Fitting a helical minibinder to a DinB-like protein

How can a small helical protein grip a surface where greasy and charged groups lie side by side? The target, a DinB-like domain-containing protein from the Terrabacteria group, offers aromatic rings, a proline, arginines and exposed backbone across its helices and loops. A binder has to cover nonpolar surface without leaving polar groups buried and unpaired.

Target sequence: MLHPLVEQFRFTRREWLRGLEGLSDEDGARHFESMNCIAWTVGHLAWHEQRYWLQFGQNKILYPELNTTFAYGAPMSTPVLGEMLKIWHAVTRQADAFLNPLTTEALQAELLRAGQAVGQTVGSAMRRITYHYWYHIGEIQAIRQLLGHADLPEYVGDIEIEAPYRPE

Starting binder, 81 residues: SVEELLWAIFYLQDALESMLEELERRGDFDSELTQAVKEALQKVIELAKRVIKGEISEEEIRKKIAELAEEVAEAYEEANQ

The structures and binding outcomes described here are all computed, not measured. Each step edits the parent, meaning the best design so far, and is compared with it. Edited positions always belong to the binder, which initially meets the target through its first two helices.

Q: Step 1 changes L to N at position 6 and S to P at position 18, both in helix 1. What happens?

A: Predicted affinity falls sharply. In the parent, L6 rests against target P64 and S18 grazes target R113, but the variant cannot be placed reliably on the target. Asparagine makes a nonpolar contact polar, and proline in mid-helix removes a backbone hydrogen bond. Either could be responsible, and neither is kept.

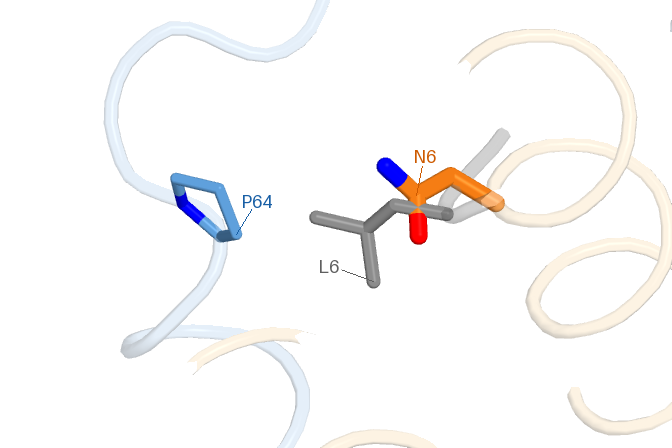
L to N at position 6 near target P64, with the old side chain gray, the new one orange and target residues blue. Each close-up shows one of several predicted models, with close polar atoms joined by dashes; the text follows the consensus of the predictions, so the two can differ.

Q: What does F to V at position 10, in helix 1, do in step 2?

A: It lowers predicted affinity, and the parent stays. F10 lies against target I61, P64 and N67, whereas the valine variant has no dependable bound arrangement. Valine is still hydrophobic, but it is probably too short to span that patch, and it is less at home in a helix.

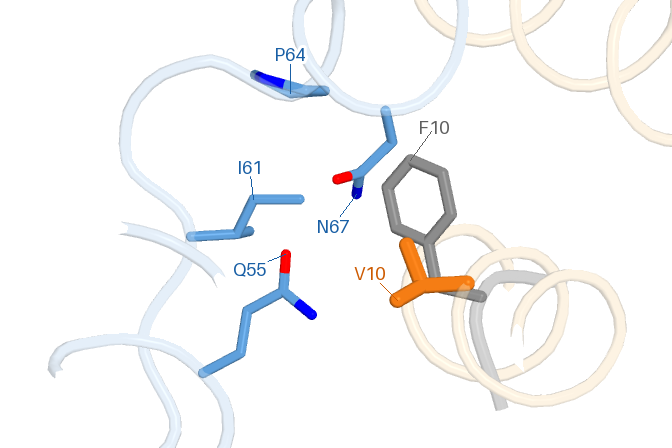
F to V at position 10, with target Q55, I61, P64 and N67.

Q: Step 3 edits helix 2, with K to I at position 38 and I to V at position 52. How does it fare?

A: Predicted affinity falls, so both edits are dropped. The parent's K38 leans on target Y72 and its I52 on target P64. Each replacement has less reach and might lose its contact, but the variant's placement is too uncertain to show that, or to say which edit matters.

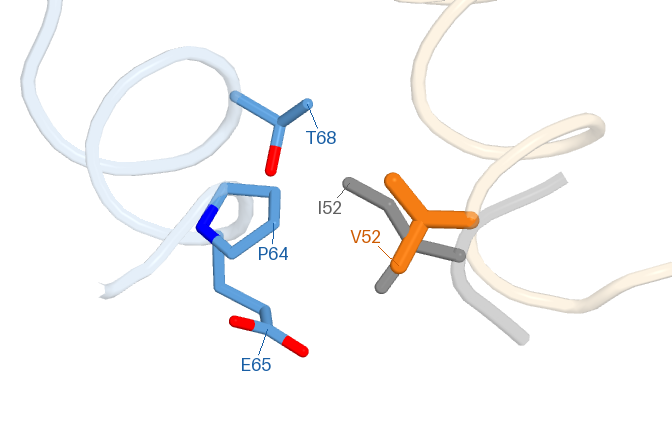
I to V at position 52, with target P64, E65 and T68.

Q: In step 4, what comes of Q to Y at position 42, in helix 2?

A: Predicted affinity holds about level, and the edit is not adopted. Q42 forms a hydrogen bond to the backbone of target Y72, while tyrosine finds no lasting partner. The lost bond seems to be worth little, perhaps because water can serve that backbone just as well.

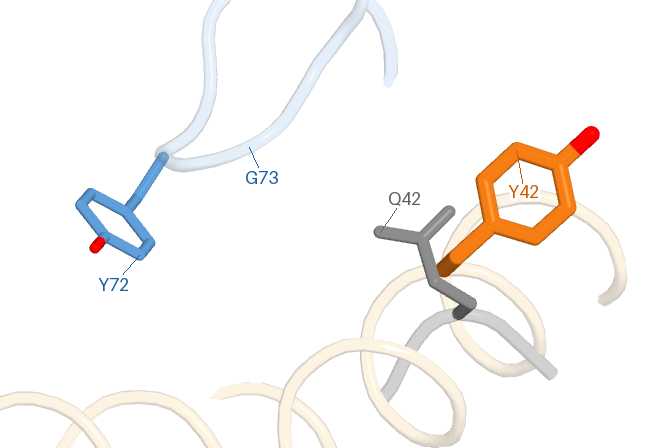
Q to Y at position 42, with target Y72 and G73.

Q: Step 5 changes L to W at position 6. What is the result?

A: A fall in predicted affinity leaves the parent in place. Leucine sits against target P64, and with tryptophan the complex is no longer modelled with confidence. Aromatic rings often stack well on proline, but this one may be too bulky for the space. Being hydrophobic appears not to be enough here.

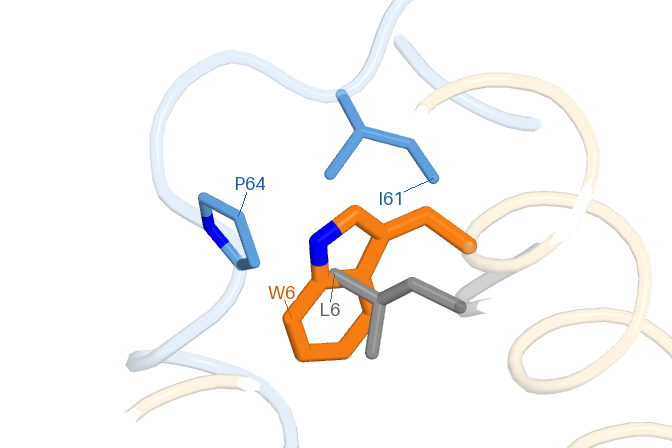
L to W at position 6, with target I61 and P64.

Q: And Q to A at position 42, in step 6?

A: Predicted affinity is essentially unchanged, so glutamine stays. Alanine gives up the hydrogen bond to the backbone of target Y72 and makes no regular contact in its place. With a large ring and a small methyl group both tolerated, this position seems to contribute little.

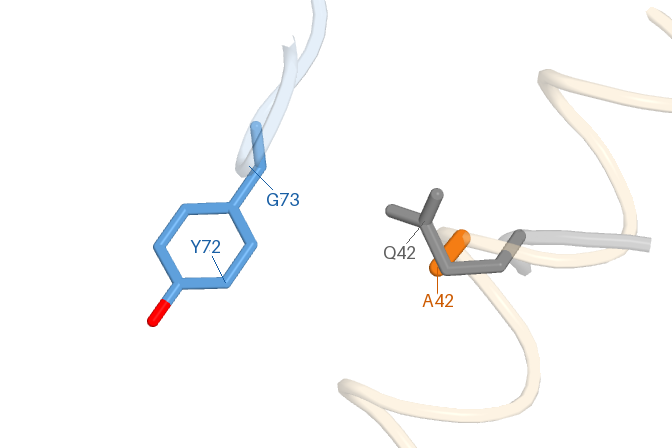
Q to A at position 42, with target Y72 and G73.

Q: Step 7 changes E to H at position 21, in helix 1. What follows?

A: Predicted affinity rises, and this variant becomes the parent. Neither glutamate nor histidine touches the target consistently, but binder E17, one turn away, now lies against target Y72. Removing a neighboring negative charge may let E17 settle differently, although the contacts do not establish a cause.

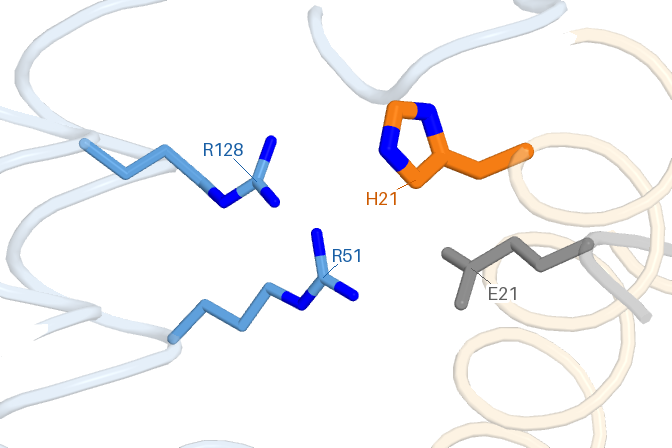
E to H at position 21, with target R51 and R128.

Q: What about step 8, with F to Y at position 10 and L to I at position 41, in helix 2?

A: Predicted affinity falls steeply, and the pair is discarded. The parent's F10 covers target I61, P64 and N67, and its L41 meets target Y72; the variant has no trustworthy position on the target. The added hydroxyl may be buried without a partner, or isoleucine's branch may fit poorly. This step cannot separate the two.

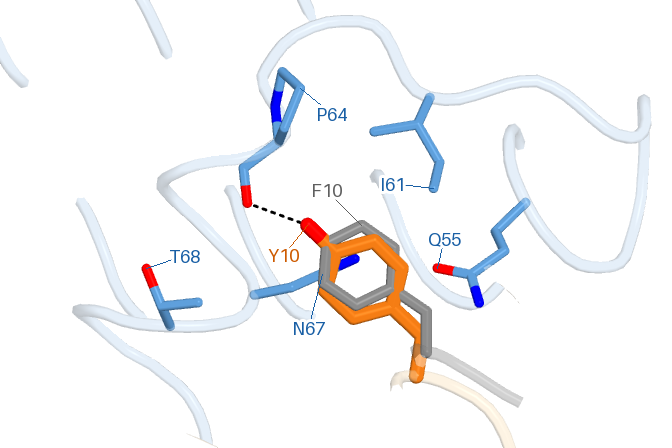
F to Y at position 10, with target Q55, I61, P64, N67 and T68.

Q: Step 9 changes R to E at position 62, in helix 3. How does the design respond?

A: Predicted affinity hardly moves, and the parent is retained. Neither side chain engages the target, which probably explains why reversing the charge matters so little. Binder Q42 gains a hydrogen bond to the backbone of target G73, with no evident benefit.

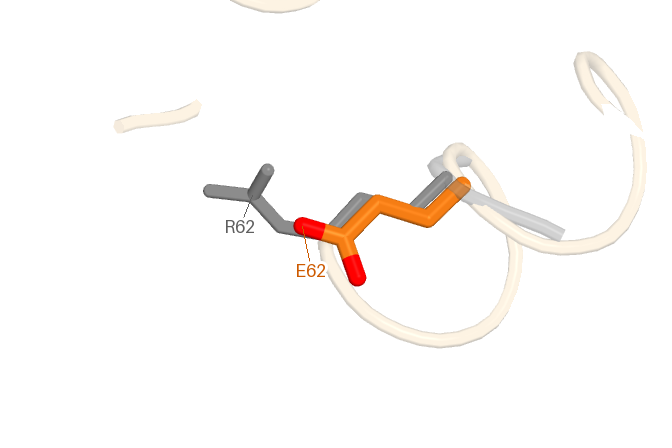
R to E at position 62, with no target residue close enough to draw.

Q: Step 10 combines L to A at position 20, in helix 1, with K to R at position 49, in helix 2. What happens?

A: Predicted affinity rises, and both edits carry forward. Alanine still touches target Y72, as leucine did, while arginine only brushes target T68, where lysine made fuller contact. A smaller residue at 20 might give the tyrosine ring room, but the contacts offer no clear explanation, and neither edit can be credited alone.

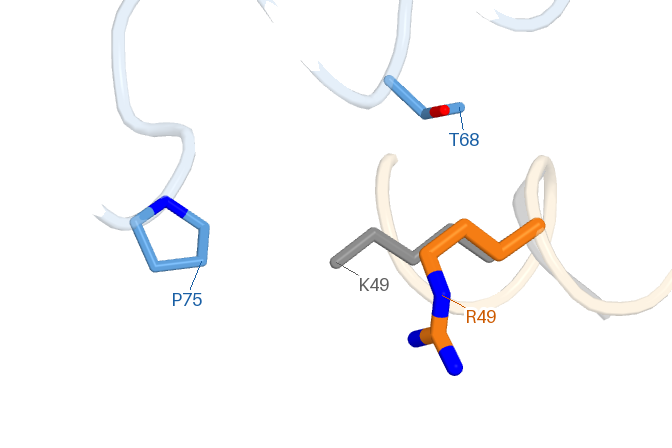
K to R at position 49, with target T68 and P75.

Q: In step 11, what is the effect of Y to T at position 11, in helix 1?

A: Predicted affinity stays about the same, and tyrosine remains. In this parent Y11 rests on target A114, whereas threonine makes only glancing contact with target R113. Since the ring can go at so little cost, tyrosine is probably adding little at this loop.

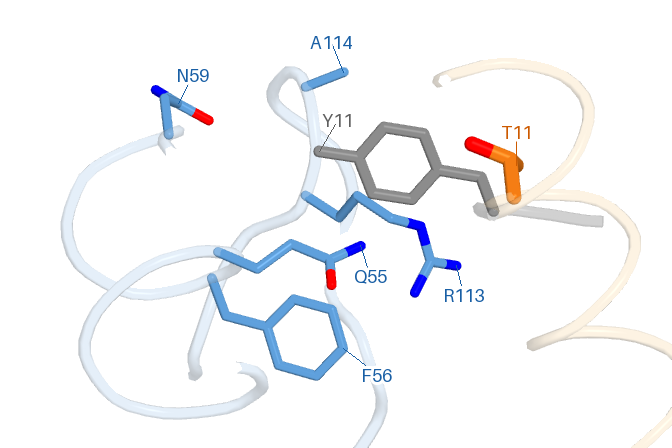
Y to T at position 11, with target Q55, F56, N59, R113 and A114.

Q: Step 12 pairs F to A at position 10 with I to R at position 52. How does that turn out?

A: There is a large fall in predicted affinity, and neither edit survives. Both original side chains touch target P64, with F10 also reaching target I61 and N67, and without them the binding geometry becomes uncertain. Alanine would leave a gap and arginine would bring charge to a nonpolar contact, though their shares of the loss are unknown.

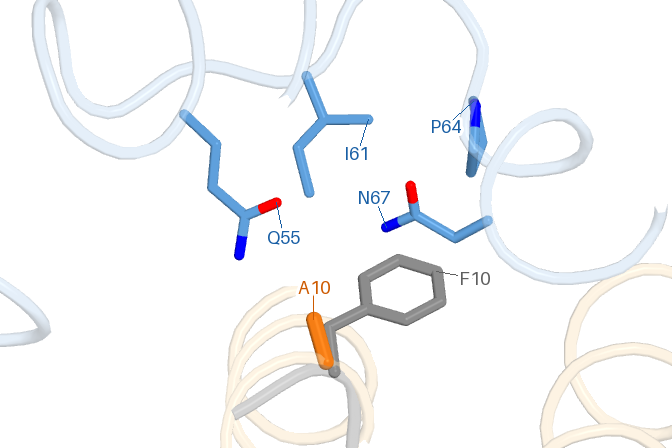
F to A at position 10, with the variant laid onto the parent's pose beside target Q55, I61, P64 and N67.

Q: What does step 13, I to R at position 45 in helix 2, do?

A: Predicted affinity falls a long way, so isoleucine stays. I45 fits against target T68 and G73. Arginine trades those contacts for a hydrogen bond to the backbone of target Y72. That bond probably cannot repay the lost packing and the cost of drawing a charged group partly out of water.

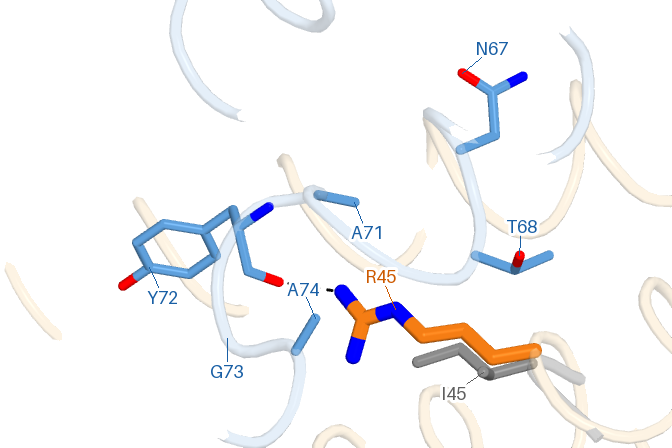
I to R at position 45, with target N67, T68, A71, Y72, G73 and A74.

Q: Step 14 changes W to F at position 7 and E to D at position 24, both in helix 1. What is the outcome?

A: Predicted affinity falls, and the parent stands. W7 spreads over target Q55, N59, K60 and I61; phenylalanine keeps the others but loses Q55. Aspartate preserves glutamate's hydrogen bond to target Y72, and binder R49 gains one to the backbone of target T68. The smaller ring is a plausible cause, but aspartate also favors helices less, and the edits are not tested apart.

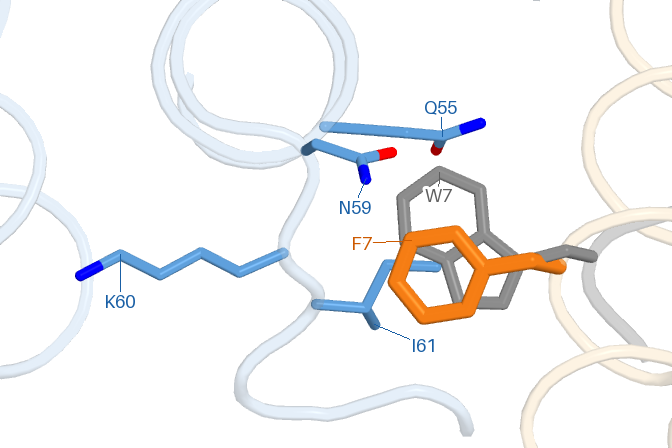
W to F at position 7, with target Q55, N59, K60 and I61.

Q: How does I to M at position 45 fare in step 15?

A: Predicted affinity rises, and methionine joins the parent. The contact shifts from target T68 and G73 to G73 and A74, and binder E17 now also meets target W47. Methionine is long and flexible like arginine but uncharged, which suggests that this loop suits a nonpolar chain able to follow its contour.

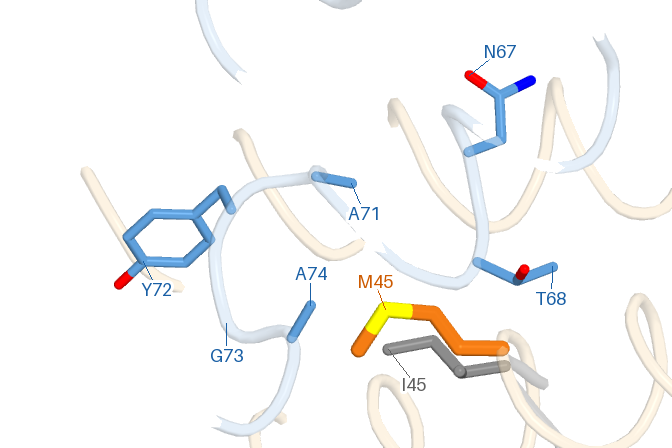
I to M at position 45, with target N67, T68, A71, Y72, G73 and A74.

Q: Step 16 changes A to E at both position 8 and position 15, in helix 1. What results?

A: Up goes the predicted affinity, and both glutamates are kept. Position 8 has no persistent target contact before or after, and position 15 only skims target R113 either way. Extra negative charge may attract that arginine from a distance, but the contacts reveal no mechanism and single out neither edit.

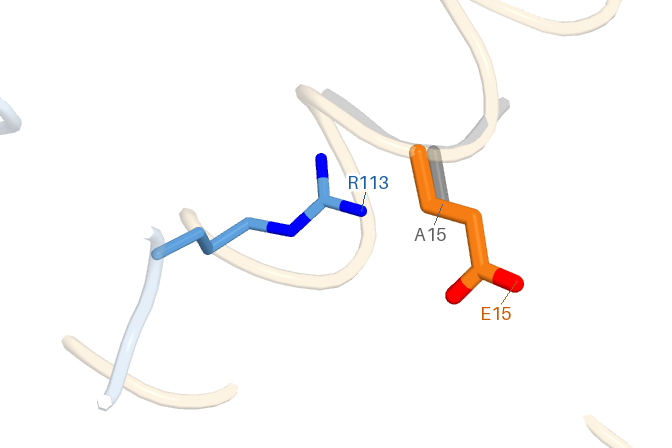
A to E at position 15, with target R113.

Q: Step 17 changes Y to W at position 11. What does it do?

A: Predicted affinity rises, and tryptophan is kept. Tyrosine in this parent touches target R113 and A114; tryptophan holds on to R113 and exchanges A114 for Q55 and F56. The broader ring system seems to bridge the target's helix and loop, reaching surface that neither tyrosine nor threonine uses in the same way. Binder E15 also settles against target R113 as binder D14 loses its packing there, and binder R49 gains a hydrogen bond to the backbone of target T68.

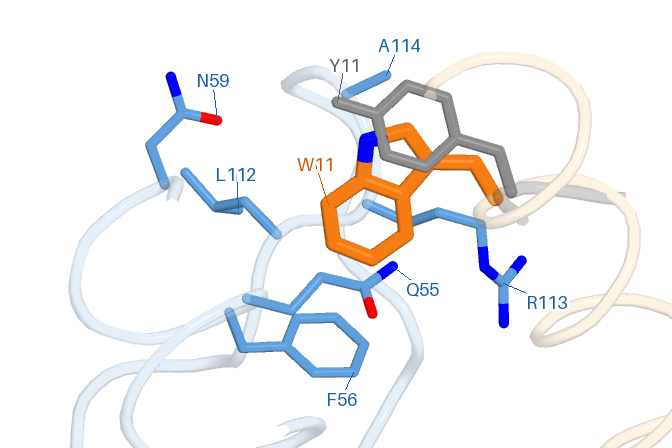
Y to W at position 11, with target Q55, F56, N59, L112, R113 and A114.

The design from step 17 is the best overall, with a confidently modelled interface and a predicted affinity far above that of the starting binder. It carries E8, W11, E15, A20, H21, M45 and R49.

Final binder: SVEELLWEIFWLQDELESMAHELERRGDFDSELTQAVKEALQKVMELARRVIKGEISEEEIRKKIAELAEEVAEAYEEANQ

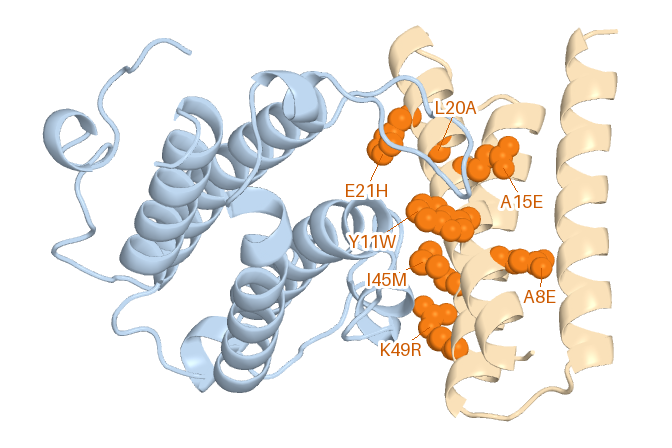
The whole final complex, with the target pale blue, the binder pale orange and the side chains that differ from the start as orange spheres.

What, then, does this target want from a binder? The predictions favor an aromatic cluster on helix 1: W7 across target Q55 and N59 to I61, F10 over target I61, P64 and N67, and W11 against target Q55, F56 and R113. The case is most direct for positions 10 and 11, which were edited alone. Acidic residues complement this cluster, with binder D14 forming salt bridges to target R51 and R113, E17 another to R51, and E15 lying against R113. Binder E17, A20, H21, E24 and L41 surround target Y72.

On helix 2, the predictions favor flexible, nonpolar methionine at position 45, against target T68, G73 and A74, while the retained I52 covers target P64 and E65. Positions 42 and 62 tolerate the replacements tried. The models argue against arginine at 45, valine at 10 and tryptophan at 6 and, less certainly because they came paired with other edits, against proline within helix 1 and polar groups next to target P64.